# Tuning a minibinder against an EthD family reductase

The target is an EthD family reductase from Bacteroidota, possibly a single domain of it: MFKVTIFYPVKENDWFDMEYYLQKHVPLSRSVFGKSLKGLAIEEAYNDEKNETYQYLYKVIGHLFFEKVEDFYLNFLPNEELLRKDSENYTNVDPILQICRVIVCDHYE

The starting binder has 89 residues: SLEEFLADVPGDLRPHVEGFYIAALLVAAREKDPEKAARAIPEMLRDMLERSGLDPERKKELRRLLARAYARIVEELGVEPDPELDPDQ

Folding the sequences together gives this model.
């Protein structure tokens, strides 16, 4: 199992339209990867107003799960420009991407 | 090298060929069963053509370029070639 993480860093004068992202960009990404996409998670930074020393580095983090890493390259590279162009509709932040092998992925209740 | 191979690929088709080349190399390097690799790589090529959204003339050119990439991978890794993927067709 592999995960591609998309980080949107905090920067000066940044903006992020979460509604467009969730309603337009994420469905576009699902269409791009099709059946190869085995999981998706979208995270928004927690703002702890009671703890002034708490700071976050990323406004939004996306997680795309794949069984095989080649499925990411096969689908992403032909559509990279399409996805990049669409990002102009929801943010001025350039994302950072990282590909990882998933070693453990547990969920406790 | 991948960059040397891509140098001759038209700019509009280069992302497709790059995606295929990287994916095919990963399959060939990981897959220990050469018959499984030999079937998976051609299937990836056909799937990419089908999903490309290109007109028939551009699809024909893309197929030719992908078949050349496949031929290079077959030669480097000793995988049995799919006879239907002749880059000169």
């Amino acid at each position: 199992m592999f995960k591609v993480t998309i980080f949107y860093p905090v920067k000066e004068n940044d903006w992020f339209d979460m509604e467009y992202y969730l309603q337009k960009h994420v469905p576009l990404s699902r269409s791009v990867f099709g059946k190869s996409l085995k999981g998706l998670a979208i995270e928004e930074a927690y703002n702890d107003e009671k703890n002034e020393t708490y700071q976050y580095l990323y406004k939004v983090i996306g997680h795309l799960f794949f069984e095989k890493v080649e499925d990411f390259y096969l689908n992403f590279l032909p559509n990279e420009e399409l996805l990049r162009k669409d990002s102009e509709n929801y943010t001025n932040v350039d994302p950072i991407l990282q590909i990882c092998r998933v070693i453990v992925c547990d969920h406790y209740e | 090298s991948l960059e040397e191979f891509l140098a001759d690929v038209p700019g509009d088709l280069r992302p497709h060929v790059e995606g295929f080349y990287i994916a095919a190399l990963l399959v060939a390097a990981r897959e220990k069963d050469p018959e499984k690799a030999a079937r998976a790589i051609p299937e990836m090529l056909r799937d990419m053509l089908e999903r490309s959204g290109l007109d028939p003339e551009r699809k024909k050119e893309l197929r030719r370029l992908l078949a050349r990439a496949y031929a290079r991978i077959v030669e480097e890794l000793g995988v049995e070639p799919d006879p239907e993927l002749d880059p000169d067709q």

The target site is mostly helical, comprising V69, E70, Y73, L74, N75 and L77, flanked by loop residues K68 and P78. All structures and binding effects described here are computed, and none has been measured.

Each mutant is made from the best design so far, the incumbent, and compared with it. Residues belong to the binder unless marked as the target's.

## 1. H16M, I22T, L26Y

Q: The starting design has no reliable placement on the target, so its contacts are unknown. What do H16M, I22T and L26Y, all in helix 2, do?

A: The predicted effect is negative. The mutant's placement is also uncertain, leaving no contacts to explain why.

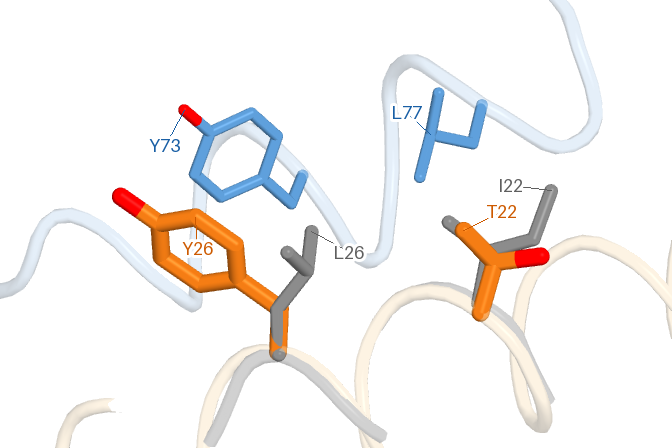
L26Y and I22T near target Y73 and L77, with old side chains gray, new ones orange and target residues blue. Each close-up shows one of several predicted models, with close polar atoms joined by dashes; the text follows the consensus of the predictions, so the two can differ.

## 2. I22V, V27Y, R51G

Q: What if I22V and V27Y redistribute bulk along helix 2, while R51G removes a side chain from helix 3?

A: This is a poorer predicted binder, again without a dependable pose. Glycine can weaken a helix, but its role here cannot be separated.

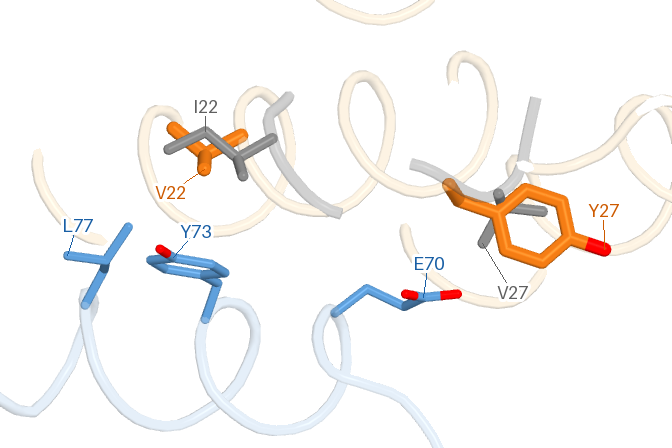
I22V and V27Y with target E70, Y73 and L77.

## 3. G19L, I22L, L77Q

Q: G19L and I22L put two leucines into helix 2, and L77Q makes the binder's helix 4 more polar. How does this fare?

A: The combination has a negative predicted effect, with no trustworthy interface to interpret.

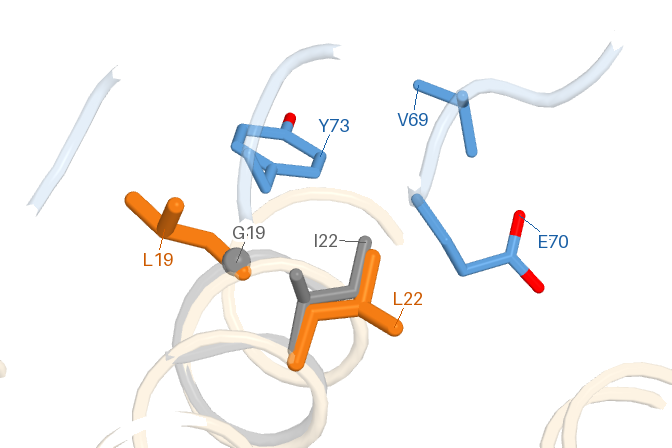
G19L and I22L with target V69, E70 and Y73.

## 4. P15Y, M48G

Q: What follows when P15Y adds an aromatic ring to helix 2 and M48G strips a hydrophobic side chain from helix 3?

A: A poorer predicted binder results, and where it sits remains unclear.

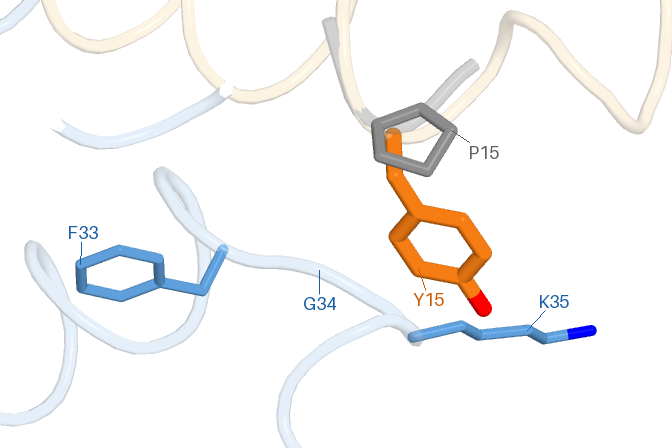
P15Y with target F33, G34 and K35.

## 5. P15L, E18Y

Q: In helix 2, P15L replaces a proline and E18Y trades a charge for a ring. Which way does the prediction move?

A: The predicted effect is negative, with no reliable contacts to account for it. The starting design remains the incumbent.

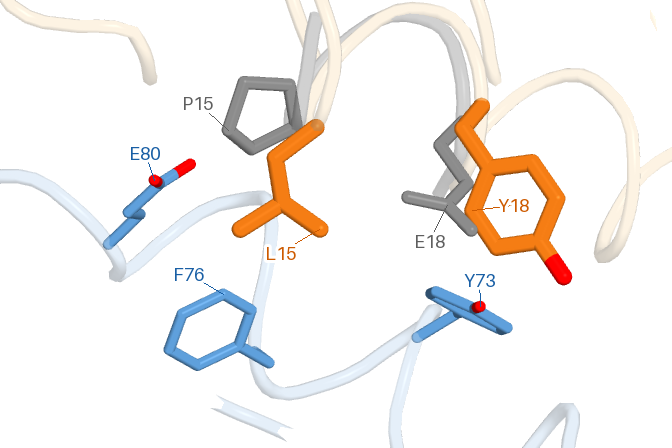
P15L and E18Y with target Y73, F76 and E80.

## 6. G19A, R51K

Q: G19A adds a methyl group to helix 2, and R51K exchanges one positive residue for another in helix 3. What happens?

A: The mutant is a better predicted binder and becomes the incumbent. A defined pose emerges, with A19 against target L77 and P78, while K51 makes no consistent contact. Alanine plausibly steadies the helix and supplies a compact nonpolar surface, though neither mutation is tested alone.

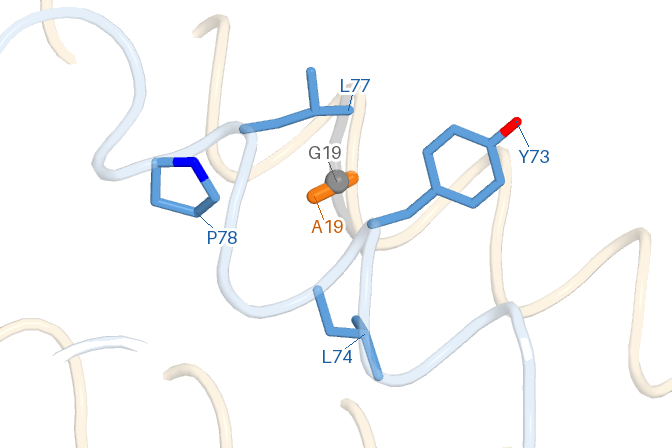
G19A with target Y73, L74, L77 and P78.

## 7. E18L, F20V

Q: In helix 2, E18 rests on target L77 and F20 grazes target L74. What comes of E18L with F20V?

A: The predicted effect is positive, and both carry forward. L18 still rests on target L77, and V20 still grazes target L74. Elsewhere, A19 gains contact with target L74 and M48 with target P78, suggesting that the pair lets the helices sit more snugly.

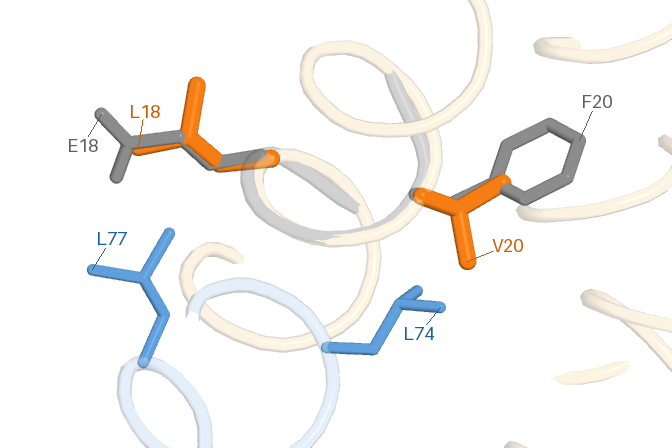
E18L and F20V with target L74 and L77.

## 8. L25V, M44I, L54F

Q: M44 in helix 3 lies against target L74, while L25 in helix 2 and L54 in a loop have no regular target partner. How do L25V, M44I and L54F fare?

A: They give a better predicted binder, the new incumbent. I44 keeps the contact with target L74, V25 and F54 stay off the interface, and V27 loses its packing against target E70. Branched isoleucine may fit the leucine better, or the binder's own packing may improve; the contacts do not settle it.

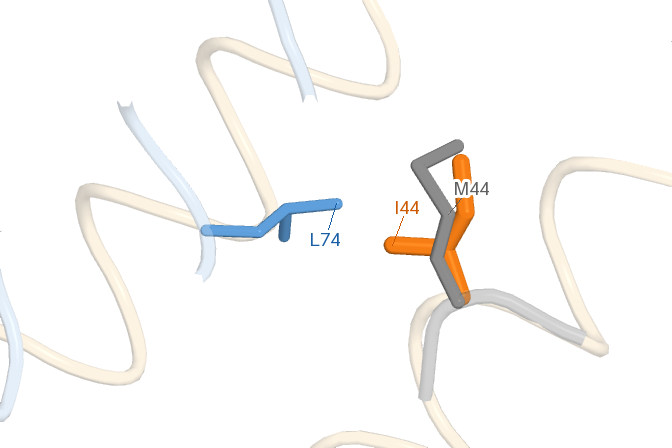
M44I with target L74.

## 9. A23S, A29G

Q: In helix 2, A23 sits against target E70 and L74, while A29 has no stable target contact. What do A23S and A29G do?

A: The predicted effect is strongly negative, and the pose becomes uncertain. Serine's hydroxyl may be unwelcome beside a leucine, glycine may loosen the helix, or both.

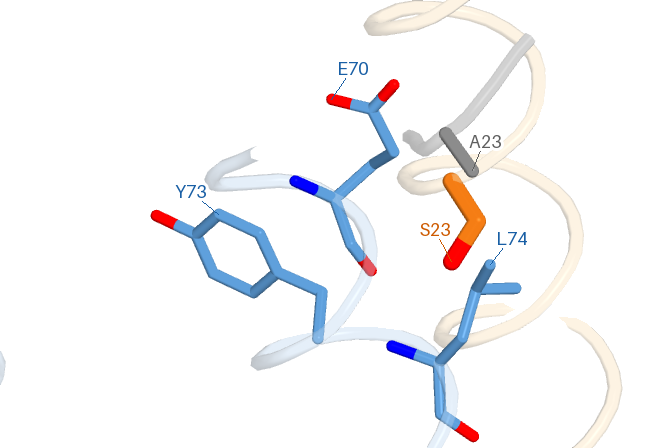
A23S with target E70, Y73 and L74.

## 10. R30Y, M48W

Q: R30 in helix 2 forms a salt bridge with target E70, and M48 in helix 3 covers target L74 and P78. What if R30Y and M48W make both aromatic?

A: The result is a far poorer predicted binder with no reliable placement. Tyrosine cannot supply the positive charge, and rigid tryptophan may not fit where flexible methionine does.

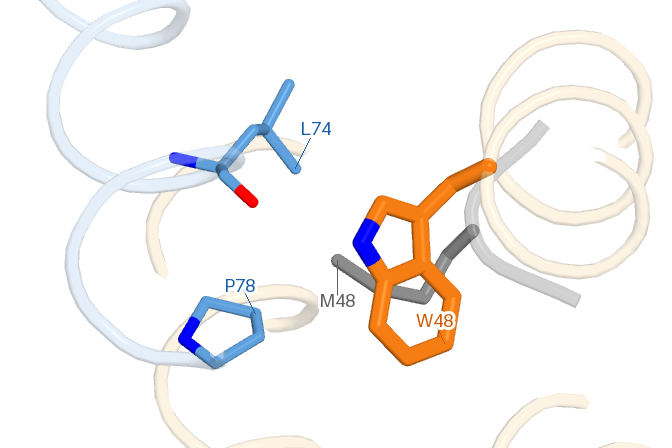
M48W with target L74 and P78.

## 11. I22Q, R30M

Q: Along helix 2, I22 leans on target Y73 and R30 pairs with target E70. How does I22Q with R30M compare?

A: Its predicted effect is sharply negative, and the defined pose disappears. Likely costs are a polar amide replacing hydrocarbon against the tyrosine ring and the loss of the salt bridge.

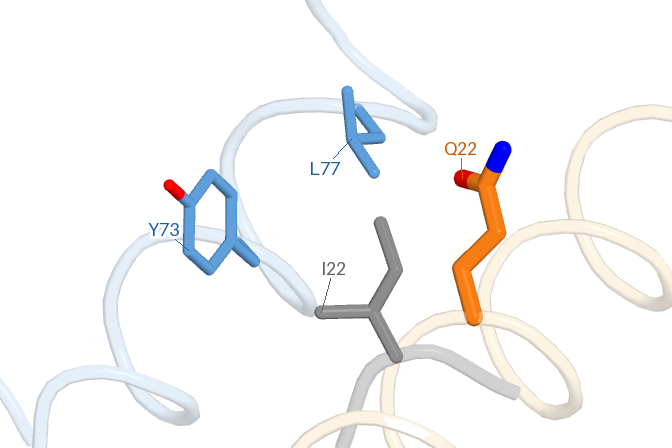
I22Q with target Y73 and L77.

## 12. A23S, A29G, V74A

Q: A23S, at the contact with target E70 and L74, returns with A29G. V74A joins them, shortening a binder helix 4 residue with no consistent target contact. What results?

A: This is a much poorer predicted binder than the incumbent, and its placement is unresolved. V74A does not rescue the pair.

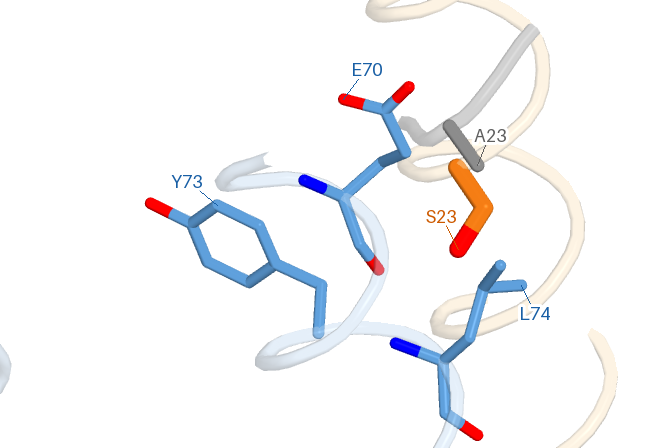
A23S with target E70, Y73 and L74.

## 13. H16I, V27N

Q: In helix 2, H16 lies against target P78 and V27 only brushes target E70. What is the effect of H16I and V27N?

A: The predicted effect is large and negative, leaving no dependable pose. Histidine's flat ring may suit proline better than a branched chain does, and asparagine is a weak helix former.

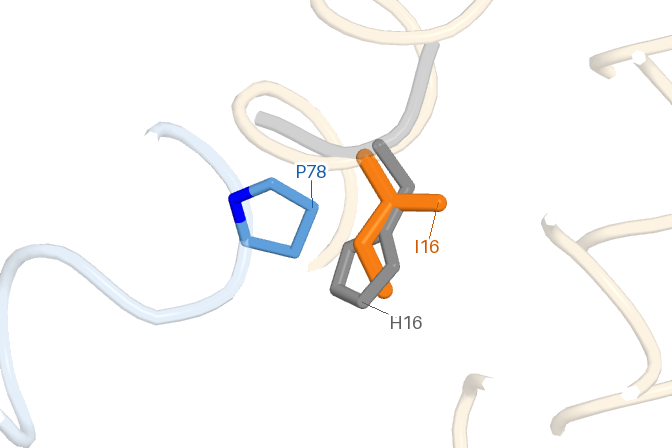
H16I with target P78.

## 14. L26V, R30M

Q: L26 nestles among target V69, E70 and Y73, one turn along helix 2 from R30 and its salt bridge. What do L26V and R30M bring?

A: They make a far poorer predicted binder. V26 only skims those three residues, and M30 meets target F2 instead of pairing with target E70. V27 regains packing on target E70, but the new contacts apparently cannot offset the shorter reach and missing charge.

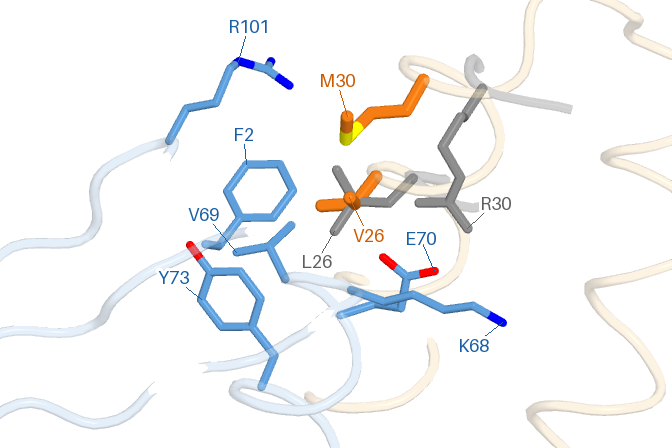
L26V and R30M with target F2, V69, E70 and Y73.

## 15. L18K, L45V

Q: L18 in helix 2 rests on target L77, while L45 in helix 3 has no lasting target contact. How do L18K and L45V fare?

A: The predicted effect is positive, so this mutant becomes the incumbent. K18 still meets target L77, probably through its hydrocarbon stem, with its charge free to face water. V45 stays off the interface. These unchanged contacts do not explain the gain.

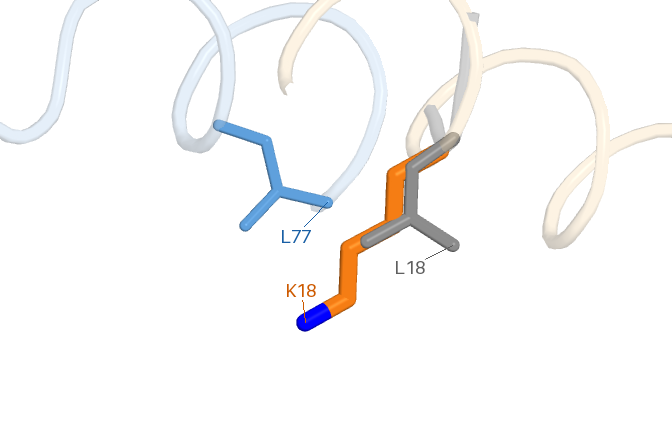
L18K with target L77.

## 16. P15T, A19L

Q: In helix 2, P15 lightly touches target L77 and P78, and A19 sits among target L74, L77 and P78. What follows from P15T and A19L?

A: A much poorer predicted binder emerges, without a reliable pose. Leucine probably overfills the space alanine occupies, although losing the proline may also matter.

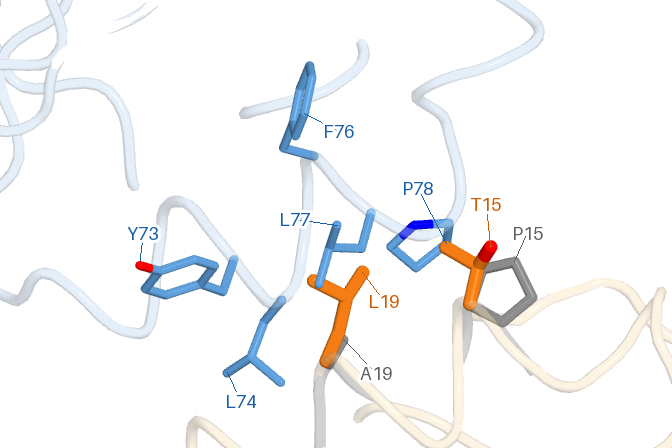
A19L and P15T with target L74, L77 and P78.

## What the target favors

The best design is mutant 15, a far better predicted binder than the start, with a confidently modelled interface. It carries E18K, G19A, F20V, L25V, M44I, L45V, R51K and L54F.

Its sequence is: SLEEFLADVPGDLRPHVKAVYIAAVLVAAREKDPEKAARAIPEIVRDMLEKSGFDPERKKELRRLLARAYARIVEELGVEPDPELDPDQ

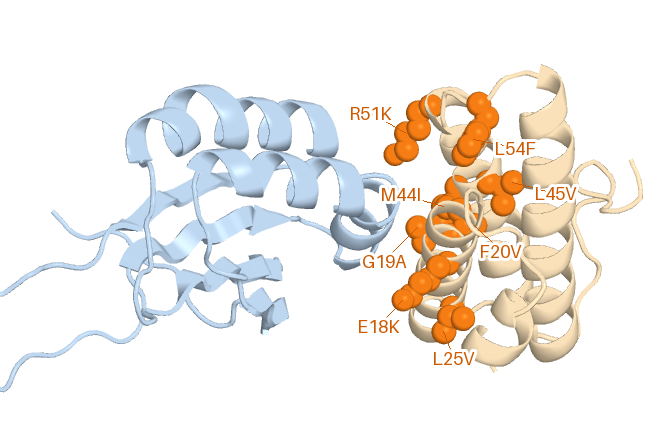
The final complex, with the target pale blue, the binder pale orange and side chains that differ from the start as orange spheres.

The predictions favor a mostly nonpolar face on helix 2, supported by helix 3. Because mutations come in groups, preferences at single positions remain inferences.

Small side chains suit the center: A19 against target L74, L77 and P78, and A23 against target E70 and L74. Larger hydrophobic ones surround them, with I22 on target Y73, L26 reaching target V69, E70 and Y73, and I44 and M48 sharing target L74. At one end, H16 joins M48 on target P78; at the other, positively charged R30 pairs with target E70. Position 18 is more tolerant, since glutamate, leucine and lysine all reach target L77.

The predictions disfavor combinations that put bulk at 19 or 48, add polarity at 22 or 23, shorten 26, replace the ring at 16, remove the charge at 30 or introduce glycine into the interface helices.